# Working out what a nanobody needs to hold a fervidolysin-like prodomain

Target, a fervidolysin-like N-terminal prodomain domain-containing protein from Neocallimastigaceae: MNFGLDQPKISETEYSPSTLIIFVDSNIGKDDLKKAIEEYQAEVIYDYNSFNSMAIKIPSGKTIEEAIQYFQNVKGVIMVNRDQKSQLF
Starting binder, a nanobody (VHH): QVQLQESGGGLVQAGGSLRLSCTYSGQGFNIIALGWFRQAPGKERETVATILVGNGYPQYADAVKGRFTISRDNAKDTVYLEMNSLKPEDTAVYYCASLSWPSADEVEENWGQGTQVTVSS

Predicted starting complex, target first:
């Protein structure tokens, strides 16, 4: 019998968790990114002060493509890097 | 884990140049950024320069813009810091560090041991 064959109750989940790493220009800083994360209801996983970046988990019900587009437009963001598992389309 | 080893530090006169090297190695890692950091006695460690592996985008601290250049040689698994027009204020221990793609259970920053740079007036 394969483990997890009968899926657990999934009434609240449409996607596996997805992670993005977002890099900002060090001269602009992360204040606008932090506001954007809060507004998007994403979860901060890590705050990498030395590399001016943050790892976040996107909220359920959002696609990775939506999240990338949202964060790419945030002031100061220079790169949005994604987990290979999060590519659903 | 990523392992990092710095070299190229030393004593140099103000106005001089140095090139720091950092060789990185390890198994099962996916480096996404590399950087040079420095710590002077009695001060907090600060960012000097970083480079994104995916697109080669460099960032510099304001204090070193126009004088320092970060670069990467992918074939040699090495990141460099070319330091020109050195000032006494650049005196510090210089550290190489990497940021790897995170996993749930692992620390994703790795640091070298550091190399001393001393700039005399």
């Amino acid at each position: 019998m394969n483990f997890g064959l009968d899926q657990p109750k999934i009434s609240e989940t449409e996607y596996s968790p997805s992670t993005l790493i977002i890099f900002v220009d060090s001269n602009i800083g992360k204040d606008d990114l932090k506001k954007a994360i809060e507004e998007y209801q994403a979860e901060v996983i890590y705050d990498y002060n030395s590399f001016n970046s943050m790892a976040i988990k996107i909220p359920s019900g959002k696609t990775i493509e939506e999240a990338i587009q949202y964060f790419q437009n945030v002031k100061g963001v220079i790169m949005v890097n994604r987990d290979q598992k999060s590519q659903l389309f | 884990q990523v392992q990092l080893q710095e070299s190229g530090g030393g004593l140099v006169q103000a106005g001089g140049s140095l090139r720091l090297s950092c060789t990185y190695s390890g198994q099962g890692f996916n480096i996404i950024a590399l950087g040079w950091f420095r710590q002077a006695p009695g001060k907090e460690r600060e960012t000097v320069a970083t480079i994104l592996v995916g697109n080669g985008y460099p960032q510099y601290a304001d204090a070193v813009k126009g004088r320092f250049t970060i670069s990467r040689d992918n074939a040699k698994d090495t990141v460099y810091l070319e330091m020109n027009s050195l000032k006494p204020e650049d005196t510090a221990v210089y550290y190489c560090a990497s940021l790897s793609w995170p996993s749930a259970d692992e620390v994703e920053e790795n640091w070298g041991q550091g190399t001393q740079v001393t700039v005399s007036s």

Residues are numbered sequentially along each chain as shown, not by an antibody scheme. Everything here is computed: the structures are predicted, and each reported effect rests on how a structure prediction model scores the interface, not on a measurement.

The site on the target has a greasy middle, with I21, F23, Y48, F51, I78 and M79, and a polar, charged rim that includes D25, S26, R82, D83 and K85. In the starting design, binder residues I32, A33, L52 and L99 cover the middle. Q59 hydrogen-bonds at the D25/S26 edge, and W101 lies against I21 and the N81–D83 stretch. This start is the first baseline. Each design below is compared with the best one so far.

## 1. E109W

E109W is predicted to bind more weakly, so the baseline stays. E109 sits late in CDR3, where it packs against the target's Y48 and F51. With tryptophan there, the model gives no reliable placement, so there are no new contacts to read. The much larger side chain may simply be hard to fit, but that is an inference.

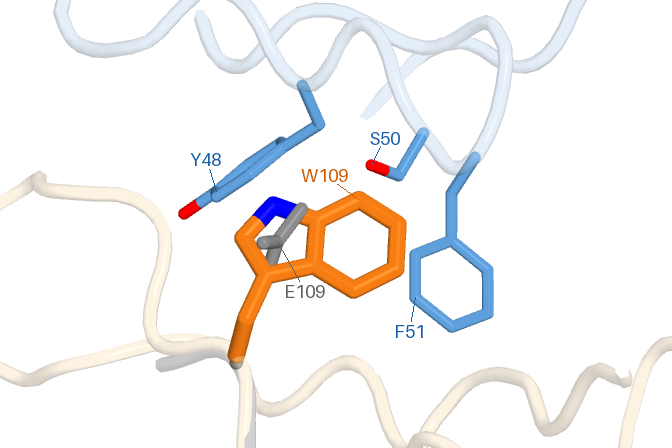
E109W, with the variant laid onto the earlier design's pose: old side chain gray, new one orange, target residues Y48, S50 and F51 blue. These views use one predicted model apiece and draw its polar contacts as dashes; the text counts only contacts that most of the models share.

## 2. L34F/Q59S/W101Y

Computed binding goes down for L34F/Q59S/W101Y, and the baseline is kept. In CDR2, Q59's side chain hydrogen-bonds to S26 and to the backbone of V24 and S26; S59 keeps only faint contact with that edge. In CDR3, Y101 still packs on I21 and D83 and gains a hydrogen bond to the backbone of R82. Position 34, in CDR1, has only slight contact with F51 either way. The shorter, bond-poor serine is a plausible cause, though the three edits can't be separated.

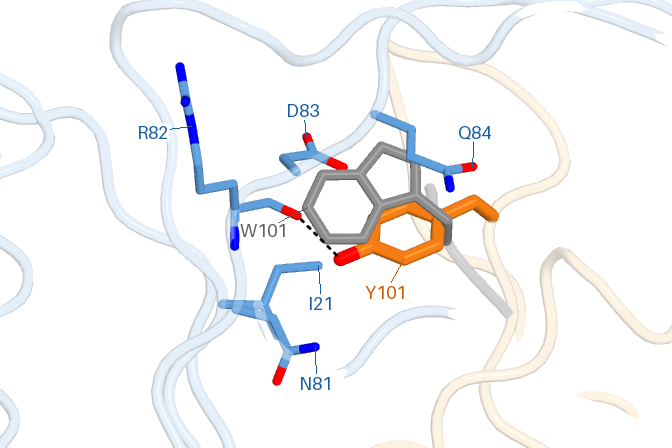
W101Y, with the old binder laid onto the new pose, near target residues I21, N81, R82, D83 and Q84.

## 3. E106Q

For E106Q, computed binding hardly moves, and the baseline stands. This CDR3 residue only grazes the target's Y46, both as glutamate and as glutamine. Removing a negative charge probably matters little where there is so little contact.

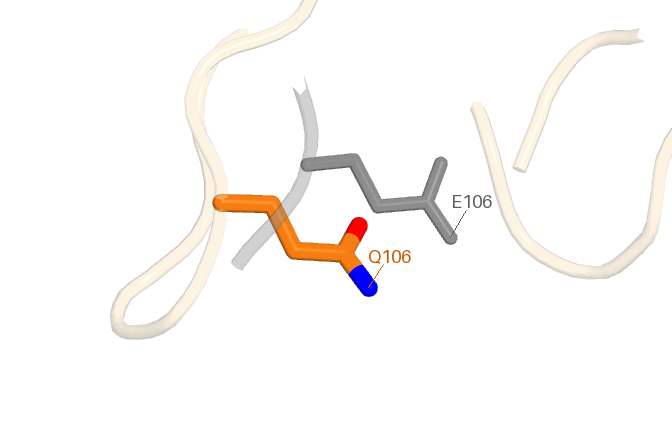
E106Q in CDR3, with no target residue close enough to be drawn.

## 4. L52I/L99W

L52I/L99W is predicted to bind more weakly, leaving the baseline in place. On paper the contacts look richer: I52 in CDR2 keeps F23 and M79 and adds I78, while W99 in CDR3 keeps F23, Y48 and F51 and adds I21 and S53. Elsewhere, though, T47 loses its hydrogen bond to the backbone of S50, A97 lets go of F51 and W111 lets go of S50. Perhaps the bulky tryptophan costs more around it than it earns; the pair doesn't show which edit is responsible.

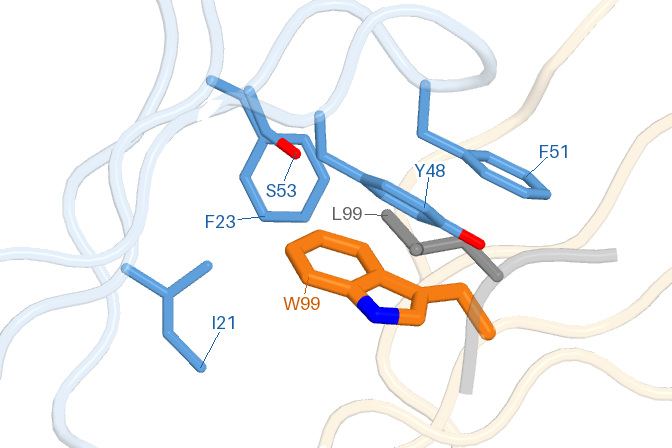
L99W beside target residues I21, F23, Y48, F51 and S53.

## 5. L99E/W101K/E109N

With L99E/W101K/E109N, computed binding is about level, so the baseline doesn't change. All three edits are in CDR3. E99 gives up F23 but still packs on Y48 and F51 and hydrogen-bonds to S53. K101 keeps I21 and forms a salt bridge with D83, while N109 nearly loses Y48 and F51. The new polar contacts may offset the lost packing, since lysine and aspartate carry opposite charges.

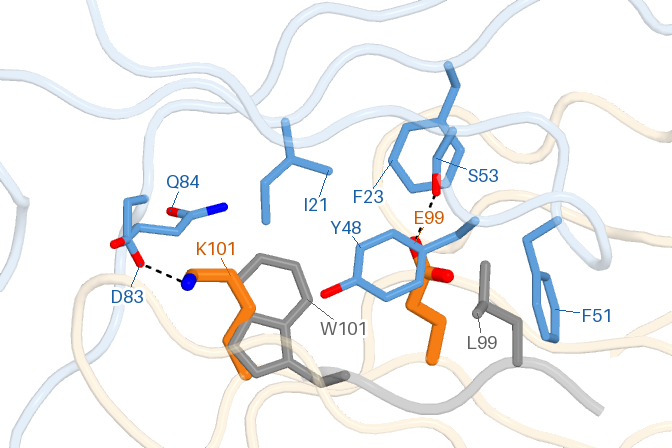
L99E and W101K, with target residues I21, F23, Y48, F51, S53, D83 and Q84.

## 6. A33L

A33L leaves predicted binding about where it was, and the baseline holds. Residue 33, in CDR1, packs on F23 and F51 with either side chain. Leucine offers more greasy surface, but T50 loses F51 and W111 loses S50, which may cancel any benefit.

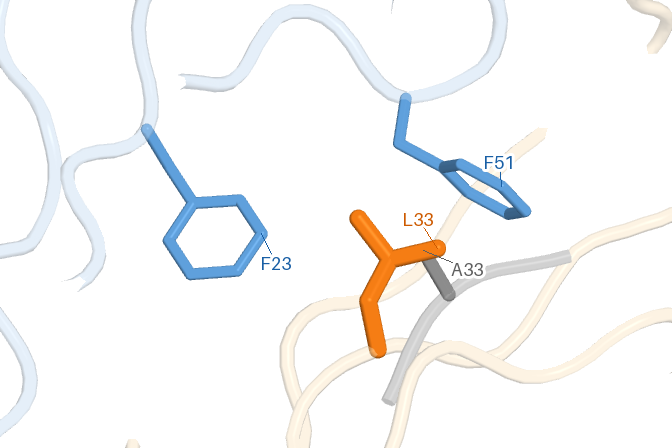
A33L against target residues F23 and F51.

## 7. Y57W

Computed binding stays roughly flat for Y57W, and the baseline remains. Y57, in CDR2, packs on I78, whereas W57 settles into no lasting contact with the target. The unchanged prediction suggests that the tyrosine's contact was contributing little.

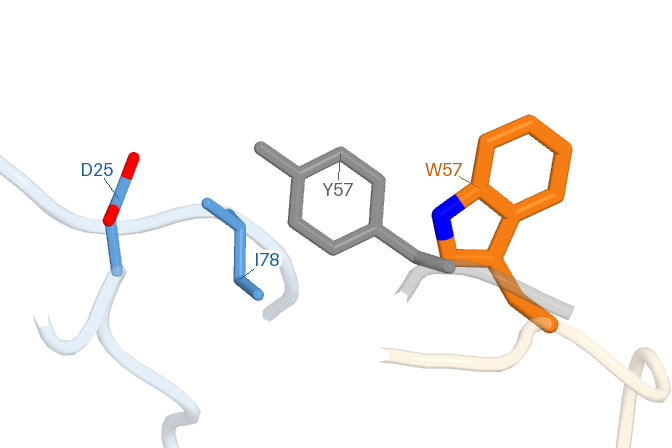
Y57W near target residues D25 and I78.

## 8. L34S/W101S

L34S/W101S is predicted to bind about as well as the baseline, which therefore stays. S101 swaps the tryptophan's packing for hydrogen bonds: its side chain reaches D83 and the backbone of Q84, and its own backbone reaches S86. I32 loses I21, and T47 loses its bond to the backbone of S50. Position 34 still only skims F51. A small polar residue at 101 seems able to trade packing for hydrogen bonds at this polar rim.

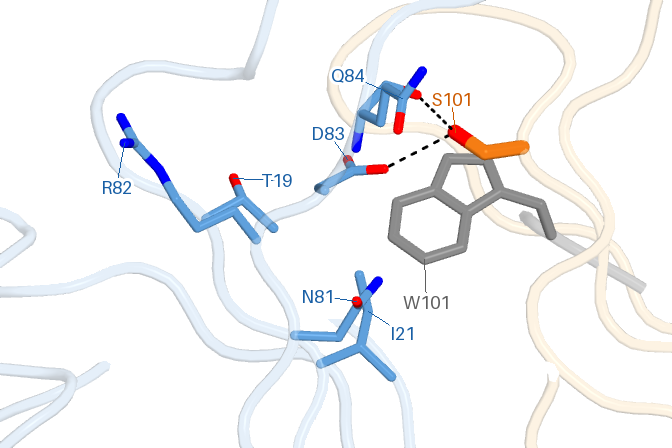
W101S, with target residues T19, I21, N81, R82, D83 and Q84.

## 9. L34Y/E106D

L34Y/E106D brings no real change in computed binding, and the baseline carries on. Y34 touches F51 as lightly as leucine did, and D106 loses the faint contact with Y46. The unedited W101 picks up a hydrogen bond to D83. Both edited positions lie at the margins of the interface, which probably explains the flat result.

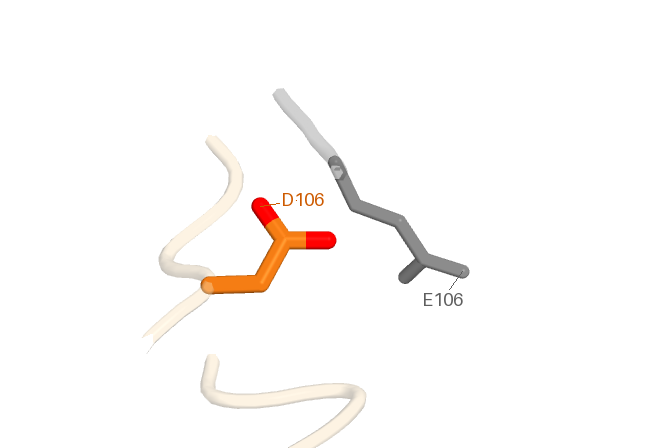
E106D, with the old binder laid onto the new pose; no target residue is close enough to be drawn.

## 10. I32L/Y57R/P102G

I32L/Y57R/P102G is predicted to bind more tightly and becomes the new baseline. In CDR1, L32 keeps I21 and F23 and adds N81. In CDR2, R57 still packs on I78 and now forms a salt bridge with D25. In CDR3, G102 gives up P102's packing on Y46 for a slight touch on K85. Arginine's positive charge suits the acidic D25, so that edit is an attractive explanation, but the three arrive together and none can claim the gain alone.

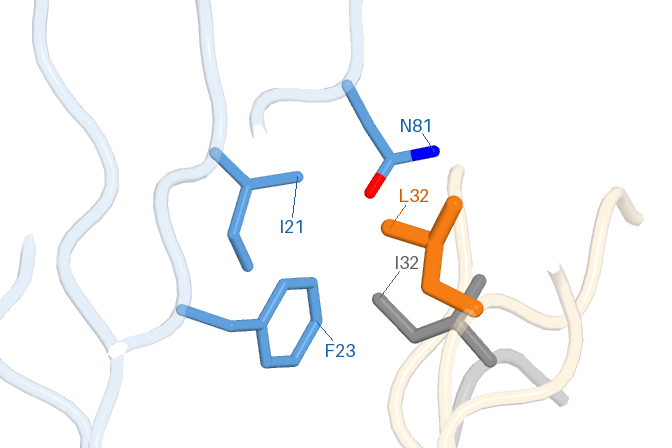
I32L with target residues I21, F23 and N81.

## 11. G54A/W101F

Computed binding goes up again with G54A/W101F, which is carried forward as the baseline. In CDR2, G54 just brushes M79, while A54 packs on it. In CDR3, F101 keeps the tryptophan's packing on T19, I21, R82 and D83 but loses its hydrogen bond to the backbone of R82. The added methyl group against greasy M79 may help, though the edits aren't tested apart.

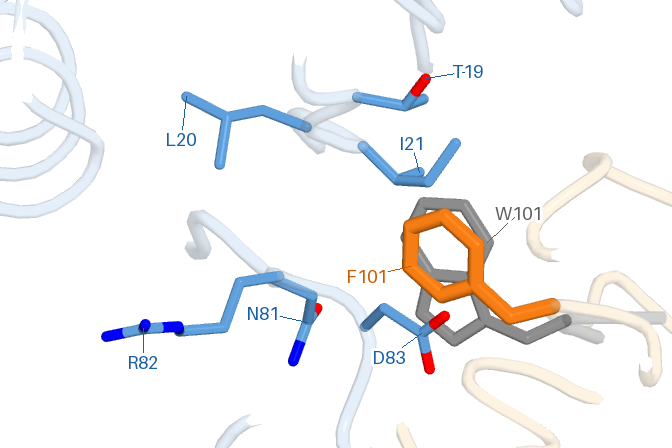
W101F among target residues T19, L20, I21, N81, R82 and D83.

## 12. G35I/D105P

G35I/D105P is predicted to bind much more weakly, so the baseline is retained. G35, in CDR1, only lightly meets F51. D105, in CDR3, sits near D83, and both are negatively charged. Proline removes that repulsion, yet the prediction collapses and neither new residue is placed reliably. The contacts don't explain why, or which edit is to blame.

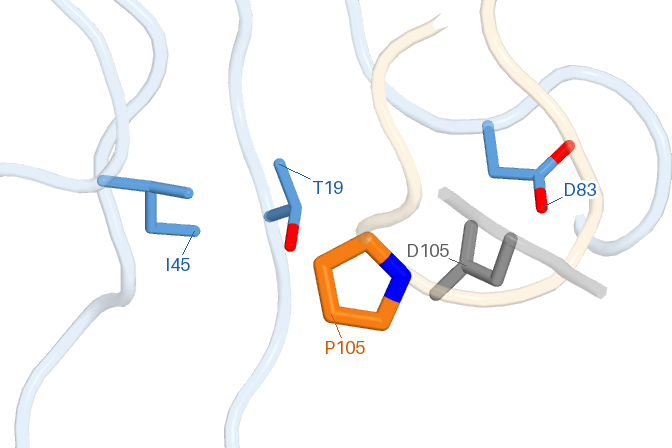
D105P, with the variant laid onto the earlier design's pose, near target residues T19, I45 and D83.

## 13. N30T/Q59Y

Computed binding drops sharply for N30T/Q59Y, and the baseline stays put. T30, in CDR1, nearly loses N30's packing on Q84. Y59 keeps a hydrogen bond to S26 and packs on it, but Q59's bonds to the backbone of V24 and S26 disappear, as does its packing on D25. Losing those bonds is a likely factor, with N30T as a possible contributor.

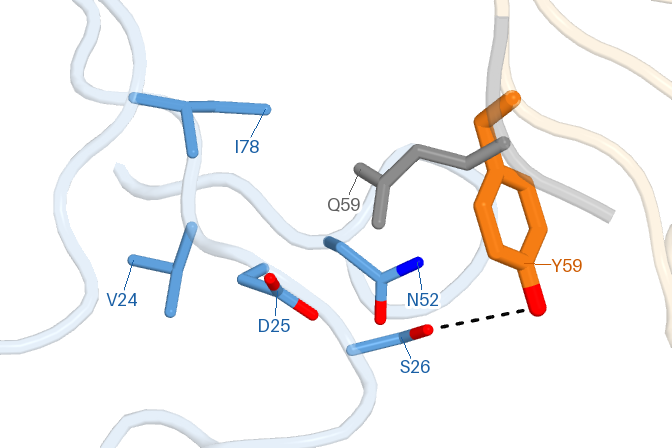
Q59Y with target residues V24, D25, S26, N52 and I78.

## 14. N55F

N55F, tested alone, is predicted to bind far more weakly, and the baseline is unchanged. Both N55 and F55, in CDR2, pack on M79, so the direct contact survives. What goes missing is L32's packing on N81, over in CDR1. The larger aromatic ring may disturb the fit around it, but the listed contacts only partly account for so large a fall.

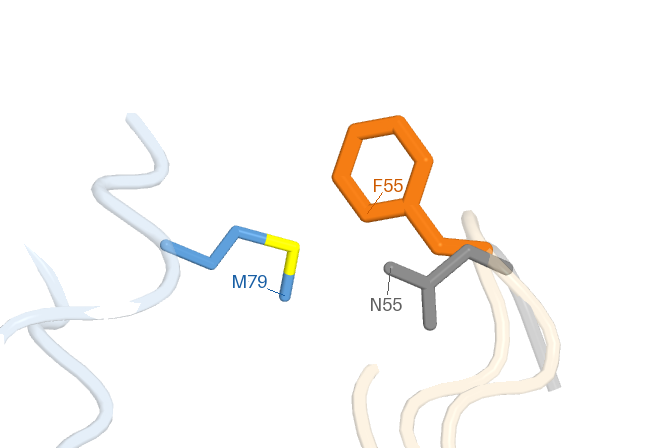
N55F against target residue M79.

## 15. A104P

A104P is predicted to bind more tightly, and it becomes the baseline. A104, in CDR3, has no lasting contact with the target, and P104 just grazes D83. The larger change is next door: D105's side chain now hydrogen-bonds to the backbone of T19, and its own backbone bonds to T19 and D83. V107 loses I21. Proline is rigid, so it may hold the loop in a shape that favors D105's bonds. As a single edit, it takes the credit.

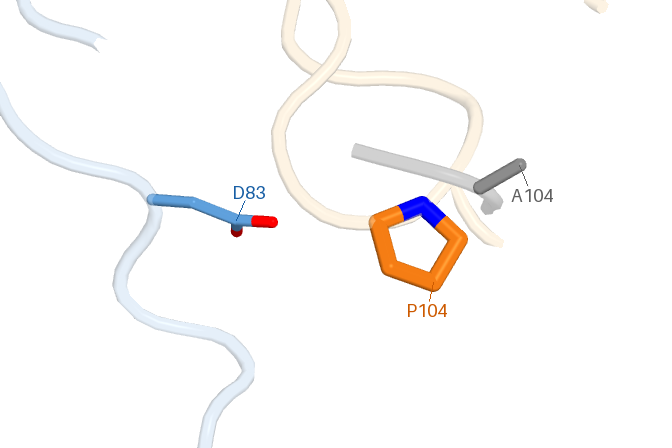
A104P near target residue D83.

## 16. Q59N/D105Y/E109Y

Q59N/D105Y/E109Y is predicted to bind far more weakly, so the baseline stays as it is. N59 keeps a bond to the backbone of S26 but loses the one to V24. Y105 gives up D105's hydrogen bonds to S18, T19 and D83, packing instead around E14–S16, Q84 and K85. Y109 keeps Y48 and adds S50 and F51. Extra aromatic packing apparently doesn't repay the lost hydrogen bonds, though the edits can't be untangled.

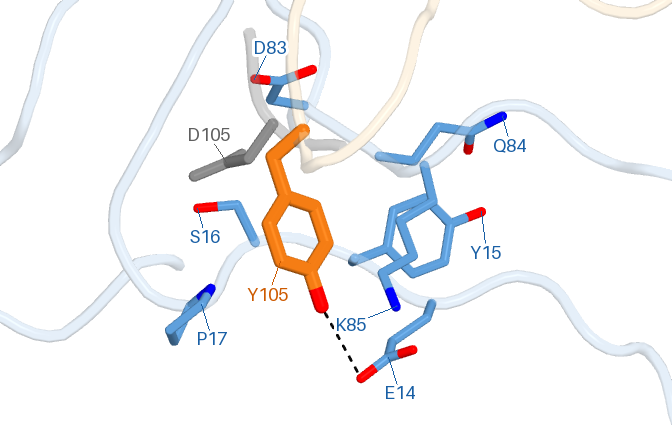
D105Y with target residues E14, Y15, S16, P17, D83, Q84 and K85.

## Where it ends up

The best design is the one from A104P. It carries I32L, G54A, Y57R, W101F, P102G and A104P, and its computed binding is far stronger than the start's.

Final binder: QVQLQESGGGLVQAGGSLRLSCTYSGQGFNILALGWFRQAPGKERETVATILVANGRPQYADAVKGRFTISRDNAKDTVYLEMNSLKPEDTAVYYCASLSFGSPDEVEENWGQGTQVTVSS

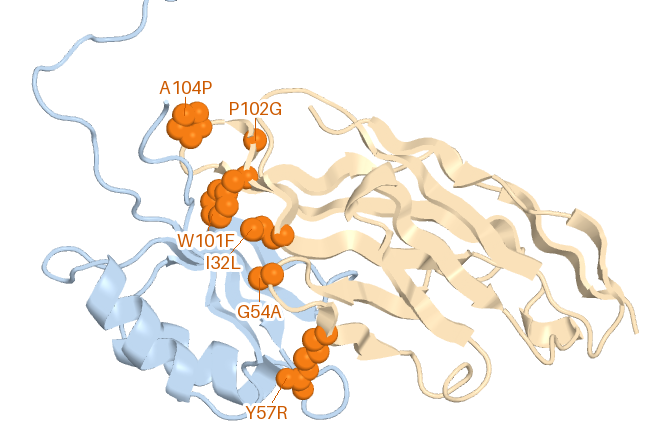
The whole final complex, target pale blue and binder pale orange, with the side chains that differ from the start as orange spheres.

## What this target wants from a binder

The predictions favor greasy side chains over the middle of the site: L32 on I21 and F23, L52 on F23, I78 and M79, and L99 on I21, F23, Y48 and F51. More bulk isn't automatically better. A33L changes nothing, and L99W comes with a loss, though alongside L52I.

At the D25/S26 edge, keep Q59. Serine, tyrosine and asparagine there all appear in weaker designs, always with other edits. R57 is a sensible partner for D25, but its share of the gain is unproven.

At the T19/D83 edge, the predictions favor D105 with P104 before it; proline or tyrosine at 105 appears only in much weaker designs. Position 101 is forgiving: lysine and serine sit in designs that hold level, and phenylalanine in one that improves.

Avoid phenylalanine at 55, the clearest warning here because it was tested alone, and tryptophan at 109. Positions 34 and 106 touch the target too little to be promising places to look for gains.